Designing a nanobody against acylphosphatase

The target is an acylphosphatase from the PVC group of bacteria. Its sequence is: MDLRRMTVFFSGRVQGVGFRYTAEALAERFRVTGFVRNLPDGRVELVAEGPEPELLSFLRAIESSRLGRYIQGKEVIWGPSTGEFSHFTIRYDTG

The starting nanobody is: QVQLQESGGGLVQAGGSLRLSCTVSGRTDDTILMGWFRQAAGKGREFVAAMFVANGRTYHTDSVKGRFTISKDSAKNTMYLQMNSLKPEDTAVYYCAHQIRDYSSSYYGYKINWGQGTQVTVSS

Here is the predicted structure of the unmutated complex.
Amino acid sequence: MDLRRMTVFFSGRVQGVGFRYTAEALAERFRVTGFVRNLPDGRVELVAEGPEPELLSFLRAIESSRLGRYIQGKEVIWGPSTGEFSHFTIRYDTG
Amino acid sequence: QVQLQESGGGLVQAGGSLRLSCTVSGRTDDTILMGWFRQAAGKGREFVAAMFVANGRTYHTDSVKGRFTISKDSAKNTMYLQMNSLKPEDTAVYYCAHQIRDYSSSYYGYKINWGQGTQVTVSS
Repeated sequence: MDLRRMTVFFSGRVQGVGFRYTAEALAERFRVTGFVRNLPDGRVELVAEGPEPELLSFLRAIESSRLGRYIQGKEVIWGPSTGEFSHFTIRYDTG
Repeated sequence: QVQLQESGGGLVQAGGSLRLSCTVSGRTDDTILMGWFRQAAGKGREFVAAMFVANGRTYHTDSVKGRFTISKDSAKNTMYLQMNSLKPEDTAVYYCAHQIRDYSSSYYGYKINWGQGTQVTVSS
């Protein structure tokens, strides 16, 4: 069982709809660490590490939640886990 | 089967530039993205940059934005990473990667094929 990392870029009407708070709350149900943040171009970036089944279930939970109606697309980059995160948090980056 | 061969690594002074190449051979029709990862000594392999095959959209990790550019030459089946304004913290083995749909695994859906890596060393 390998720990994996997914970097997900959500597009659509995804900012200003409680995306980050909903994603953070959902993350508590899974064995995942990482962060979610708004991007200046209007997308949401979500980075998560954990067992691949947990990551896939977390992603499905996001898309099946109230957020699903706001998501028009997503792009996913997979990679090995770096182990750099201890929790799943909201990150507030400017610019 | 996809086979990946990196080249272009070496020793360079801080502030300098290198261009890495990744030549792709074999069947590529299941490729979702092409990208670069790197691994510094004693650390895990981390994402650097990627390009999605379907639309050409690119992504770069924050620490390399504005300095590194991923590009592709489809006629040569070659992907490039142009690395400018290099810093000592960019020192790592750089791996070319293809992310493909894994039709043999109904639950996971993705497989990453790796090259053998090329060393980049940035001295001050």

The site centers on a target strand running from Glu75 to Pro80, with neighboring strands and a helix nearby. Residues are numbered sequentially along each chain, without antibody numbering. All structures and binding effects here are computed rather than measured.

Every substitution is in the nanobody. Each design is compared with the best so far, called the working design.

Problem: What is the likely effect of Asp29→Ser, Leu33→Ala, Tyr110→Lys and Lys111→Tyr?

Solution: Likely a large loss in binding, with no reliable complex predicted. Leu33 in CDR1 originally rests on target Ile77, and Tyr110 in CDR3 on target Trp78, while the other two make no steady contact. Losing hydrophobic cover is a plausible cause.

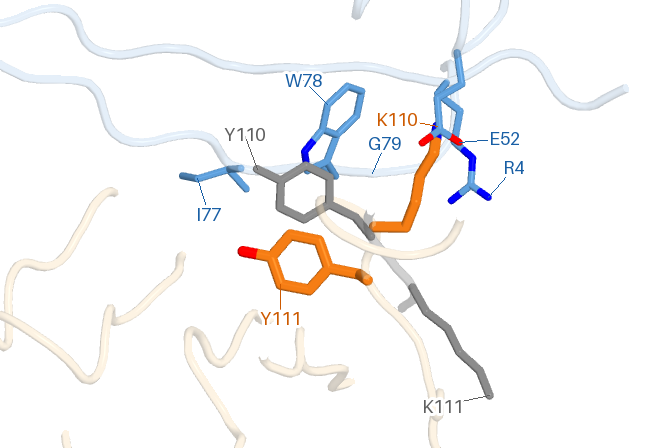
Tyr110→Lys and Lys111→Tyr near target Arg4 and Trp78, overlaid on the earlier pose, with old side chains gray, new ones orange and target residues blue. Each close-up shows one of several predicted models, with close polar atoms joined by dashes; some don't hold up in repeat predictions, and the text doesn't count them.

Problem: What happens to predicted binding with Gln99→Met?

Solution: It gets much weaker, and the model finds no dependable placement. Gln99 in CDR3 lies against target Trp78 and hydrogen-bonds to the backbone of target Val76 and Trp78. Methionine is similar in size but lacks the amide, suggesting that those bonds anchor the complex.

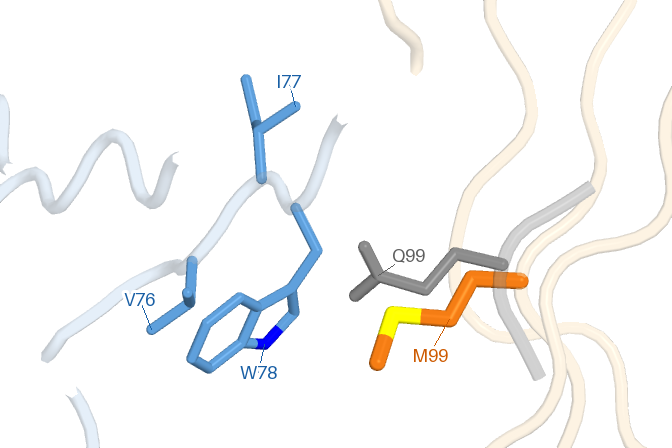
Gln99→Met on the earlier pose, beside target Val76, Ile77 and Trp78.

Problem: Are Ala50→Ser, Phe52→Met, Tyr59→Lys and Ile112→Val a predicted gain, loss or wash?

Solution: A large loss, with no credible pose. The rings of CDR2 residues Phe52 and Tyr59 both cover target Glu75 and Ile77 in the working design. Flexible chains may replace them poorly, though the other substitutions could contribute.

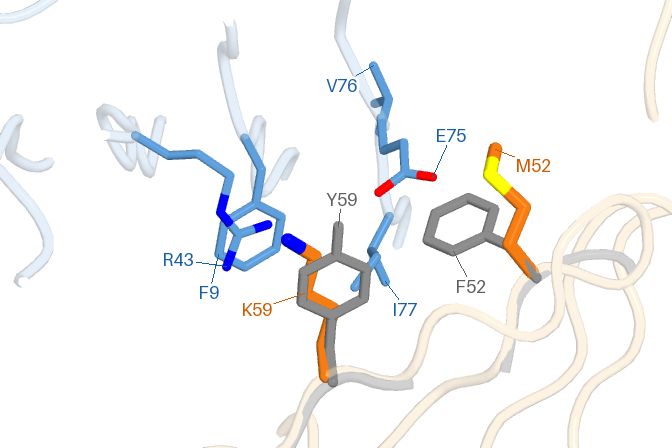
Tyr59→Lys and Phe52→Met on the earlier pose, near target Phe9, Glu75 and Ile77.

Problem: Is predicted binding better after Leu33→Tyr, Phe52→Tyr, Gln99→Trp and Ile112→Val, or not?

Solution: It is far worse, and the pose becomes uncertain. All four original residues touch the central target strand. Larger side chains may crowd it, and Gln99's amide is gone again.

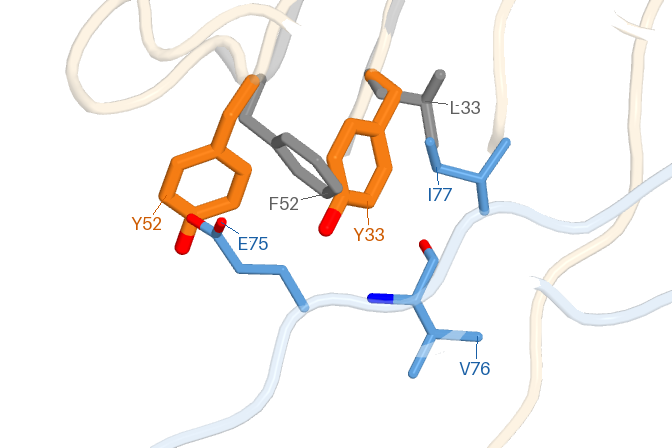
Phe52→Tyr and Leu33→Tyr on the earlier pose, facing target Glu75, Val76 and Ile77.

Problem: Is modelled binding stronger or weaker with Tyr108→Phe?

Solution: Much stronger, and this becomes the working design. Either ring only grazes target Leu56, but the CDR3 neighbors gain contacts: Tyr107 meets target Glu52 and Pro53, and Tyr110 forms a backbone hydrogen bond to target Arg4. Framework Lys65 also moves away from the like-charged target Arg37, while Tyr59 stops packing against target Arg43. Removing the hydroxyl may let the loop settle against the helix.

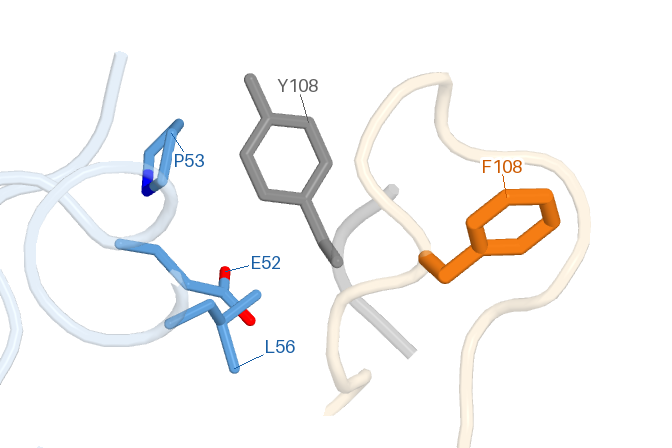
Tyr108→Phe beside target Glu52, Pro53 and Leu56.

Problem: Is complex formation predicted to be favored or disfavored by Leu33→Trp, Phe52→Arg, Gln99→Trp and Gly109→Arg?

Solution: Strongly disfavored, with no convincing arrangement. Gly109 sits just within reach of target Glu52 and Leu56, and the other three line the central strand. Added bulk, charge beside target Ile77 or the missing amide could each be responsible.

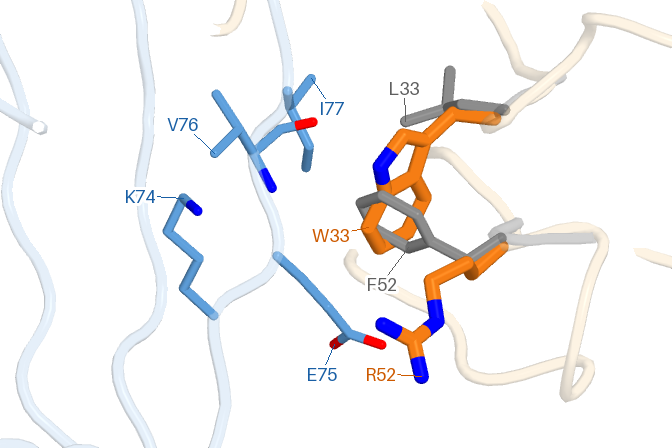
Phe52→Arg and Leu33→Trp on the earlier pose, along target Lys74 to Ile77.

Problem: What is the likely effect of Leu33→Asp, Phe52→Trp, Tyr59→Phe and Phe108→Met?

Solution: Likely a large loss, as no reliable complex emerges. Aspartate puts a charge where leucine covers target Ile77, and burying charge is usually costly. Tyr59's hydrogen bonds to target Arg43 and Glu75 also go with its hydroxyl.

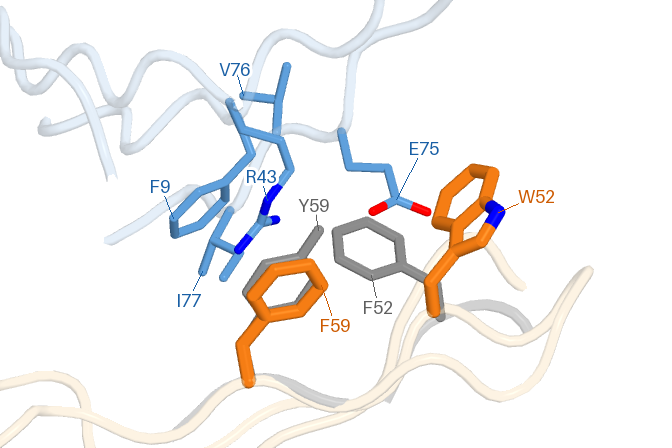
Tyr59→Phe and Phe52→Trp on the earlier pose, near target Arg43, Glu75 and Ile77.

Problem: What happens to predicted binding with Leu33→Ser, Arg57→Gly, Tyr107→Thr and Phe108→Glu?

Solution: It weakens greatly, leaving the placement unresolved. The design gives up Leu33's cover of target Ile77, Arg57's salt bridge to target Glu75 and Tyr107's ring against the helix. Glu108 may also be repelled by target Glu52.

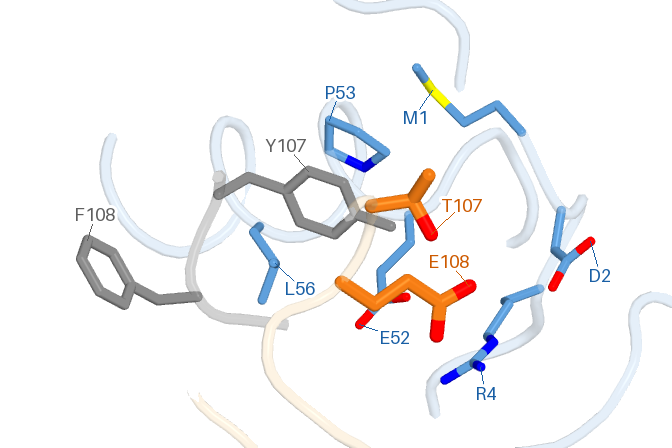
Tyr107→Thr and Phe108→Glu on the earlier pose, near target Glu52, Pro53 and Leu56.

Problem: Are Asn55→His, Tyr59→Leu, Gln99→Ile and Tyr110→Gln a predicted gain, loss or wash?

Solution: A large loss, without a trustworthy pose. Asn55 and Tyr59 normally hydrogen-bond to target Glu75, while Gln99 and Tyr110 touch target Trp78. Losing Gln99 might suffice, given the methionine result.

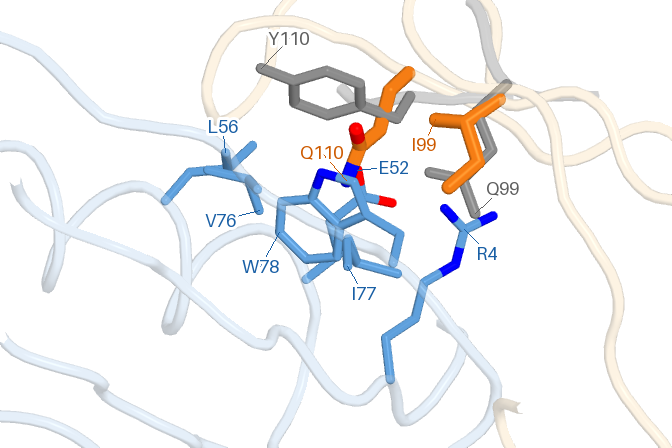
Tyr110→Gln and Gln99→Ile on the earlier pose, near target Arg4, Glu52 and Trp78.

Problem: Is predicted binding better after Arg57→Asn, or not?

Solution: It is worse. At this CDR2 position, packing and a salt bridge with target Glu75 give way to a neutral hydrogen bond, probably a weaker attraction. Tyr110 also loses touch with target Leu56, and Ile112 with target Arg4.

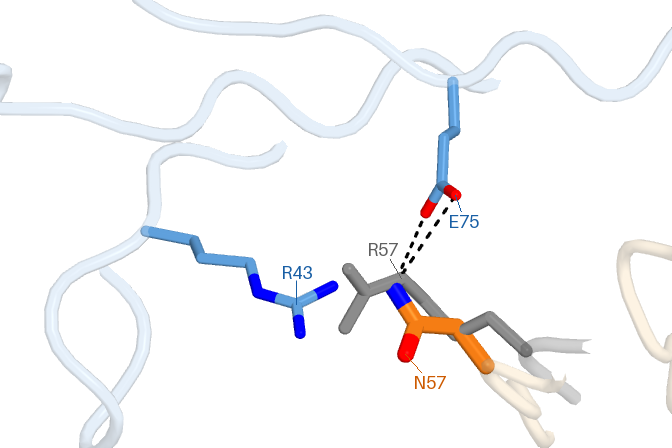
Arg57→Asn beside target Arg43 and Glu75.

Problem: Is modelled binding stronger or weaker with Leu33→Ala, Ala54→Asn, Tyr110→Lys and Ile112→Thr?

Solution: Much weaker, with no dependable pose. Ala54 has no steady contact to lose, but the others cover target Ile77 or Trp78. Their smaller or more polar replacements probably suit that hydrophobic surface poorly.

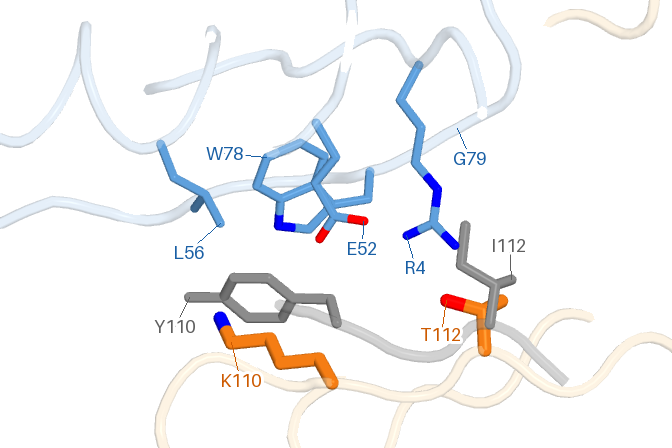
Tyr110→Lys and Ile112→Thr on the earlier pose, near target Arg4, Trp78 and Gly79.

Problem: Is complex formation predicted to be favored or disfavored by Tyr59→Ala?

Solution: Disfavored. Tyrosine packs against target Phe9, Glu75 and Ile77 and hydrogen-bonds to target Arg43 and Glu75, whereas alanine keeps only Phe9. Phe108 moves onto the helix, but Tyr110 loses its backbone bonds to target Arg4 and Glu52, so the cost may extend into CDR3.

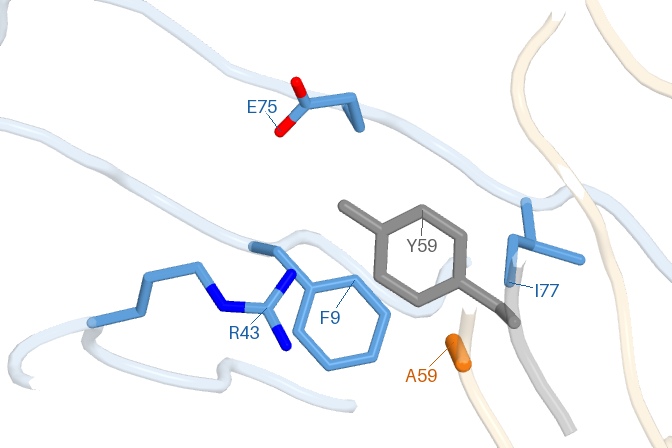
Tyr59→Ala among target Phe9, Arg43, Glu75 and Ile77.

Problem: What is the likely effect of Asp30→Asn, Leu33→Ala, Tyr103→Asp and Phe108→Tyr?

Solution: Likely a large loss, with the complex left uncertain. Asp30 and Tyr103 have no steady target contacts. The likelier causes are shortening Leu33 over target Ile77 and undoing the favorable substitution at 108.

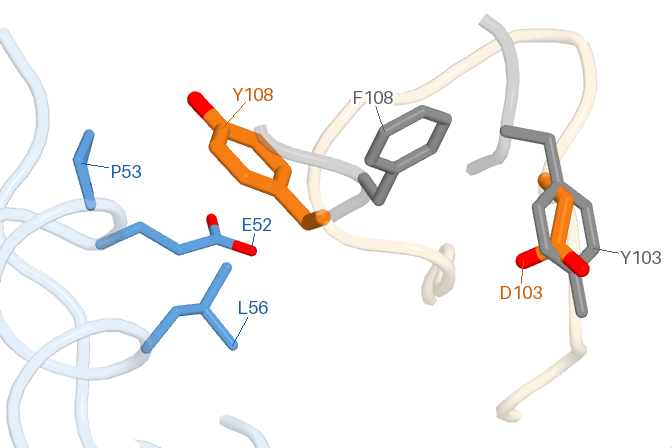
Phe108→Tyr and Tyr103→Asp, shown with target Glu52, Pro53 and Leu56.

Problem: What happens to predicted binding with Ala50→Val, Arg57→Asn, Tyr103→Val and Tyr110→Val?

Solution: It improves, giving a new working design. Val50 in CDR2 packs against target Ile77, which alanine only brushes. Asn57 touches and hydrogen-bonds to target Glu75, and position 103 still makes no steady contact. Val110 keeps target Trp78 but lacks the tyrosine's other contacts. Better cover of Ile77 may offset Asn57, which is unfavorable alone, but the credit cannot be assigned.

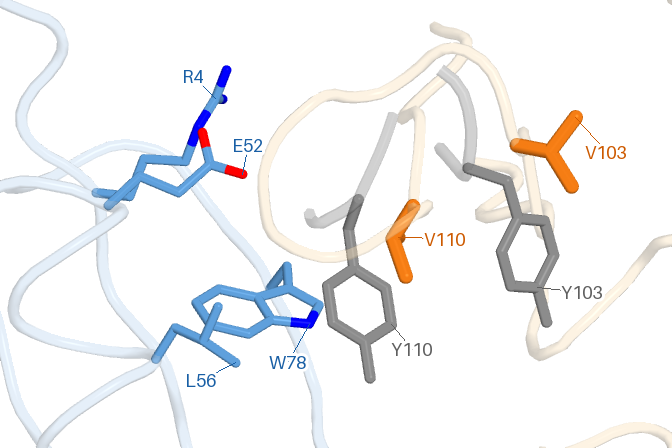
Tyr110→Val and Tyr103→Val, shown with target Arg4, Glu52, Leu56 and Trp78.

Problem: Are Leu33→Phe, Tyr59→Arg, Val110→Ile and Ile112→Phe a predicted gain, loss or wash?

Solution: A large loss, and the nanobody docks differently. Phe33 lands on target Pro80 instead of Ile77, and Arg59 bonds to the backbone of target Ser81. Ile110 and Phe112 both leave target Trp78. The larger side chains may not fit the earlier arrangement.

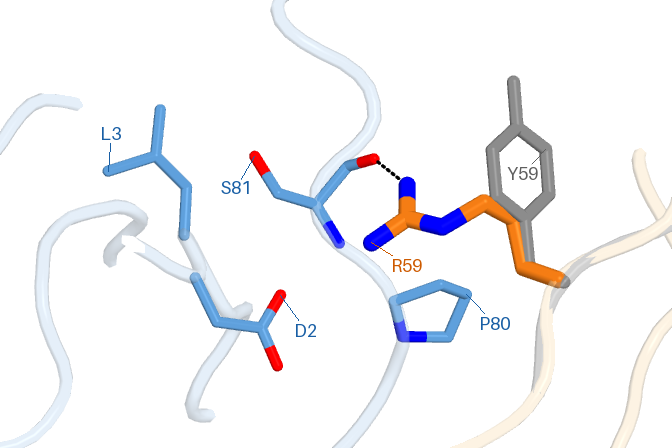
Tyr59→Arg near target Pro80 and Ser81, with the old binder overlaid on the new pose.

Problem: Is predicted binding better after Val53→Ala, Tyr59→Ala, Ile100→Ala and Phe108→Met, or not?

Solution: Better, yes, and these substitutions are kept. Positions 53 and 100 make no steady contact before or after. Ala59 loses tyrosine's hydrogen bonds and only skims target Phe9 and Ile77, while Met108 loosens the contact with target Leu56. However, Val110 gains backbone bonds to target Arg4 and Glu52, and framework Phe37 reaches target Trp78. The interface may reseat as a whole, since the substituted residues' own contacts do not explain the gain.

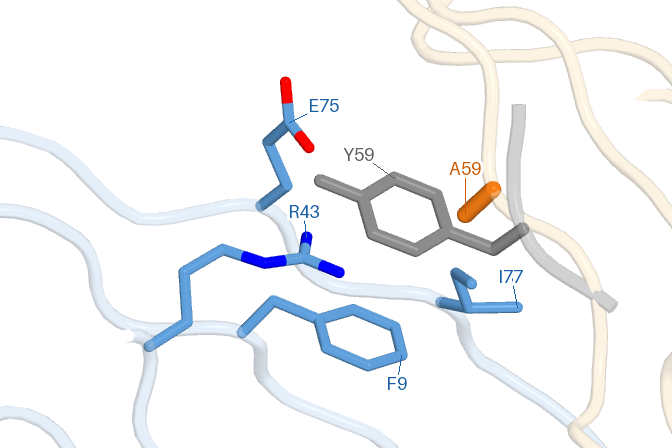
Tyr59→Ala, shown with target Phe9, Arg43, Glu75 and Ile77.

This last design is the best overall, with a confidently modelled interface and much better predicted binding than the start. It carries Val50, Ala53, Asn57, Ala59, Ala100, Val103, Met108 and Val110: QVQLQESGGGLVQAGGSLRLSCTVSGRTDDTILMGWFRQAAGKGREFVAVMFAANGNTAHTDSVKGRFTISKDSAKNTMYLQMNSLKPEDTAVYYCAHQARDVSSSYMGVKINWGQGTQVTVSS

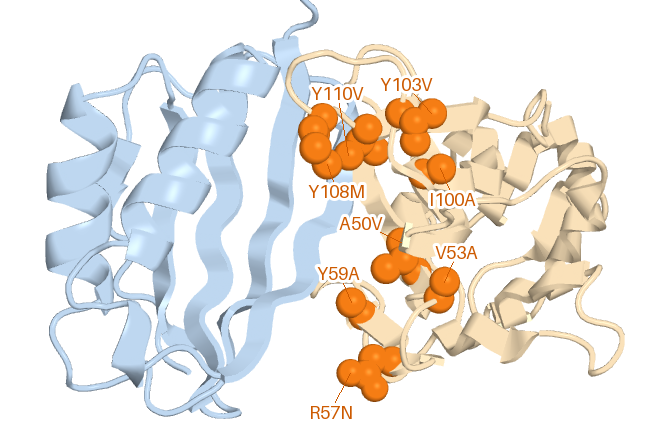
The final complex, with the target pale blue, the nanobody pale orange and side chains that differ from the start as orange spheres.

The predictions favor hydrophobic cover along the central target strand. Binder Leu33, Phe47, Val50 and Phe52 surround target Ile77. Binder Phe37, Val110 and Ile112 meet target Trp78, and framework Arg45 and Trp114 rest on target Pro80. Binder Gln99 supplies an amide for the strand's backbone, which methionine cannot replace.

At the edges, the predictions favor a hydrogen-bond donor at binder position 57 for target Glu75, binder Tyr107 against the helix, and a nonpolar residue at 108. Binder Asp62 pairs with target Arg37 throughout the start and finish comparison.

The models argue against removing Gln99's amide or putting charge or much extra bulk against the hydrophobic strand. Every design replacing Leu33 or Phe52 fares far worse, although neither is tested alone. Context matters too: Arg57→Asn and Tyr59→Ala each weaken predicted binding alone, yet both belong to the best design.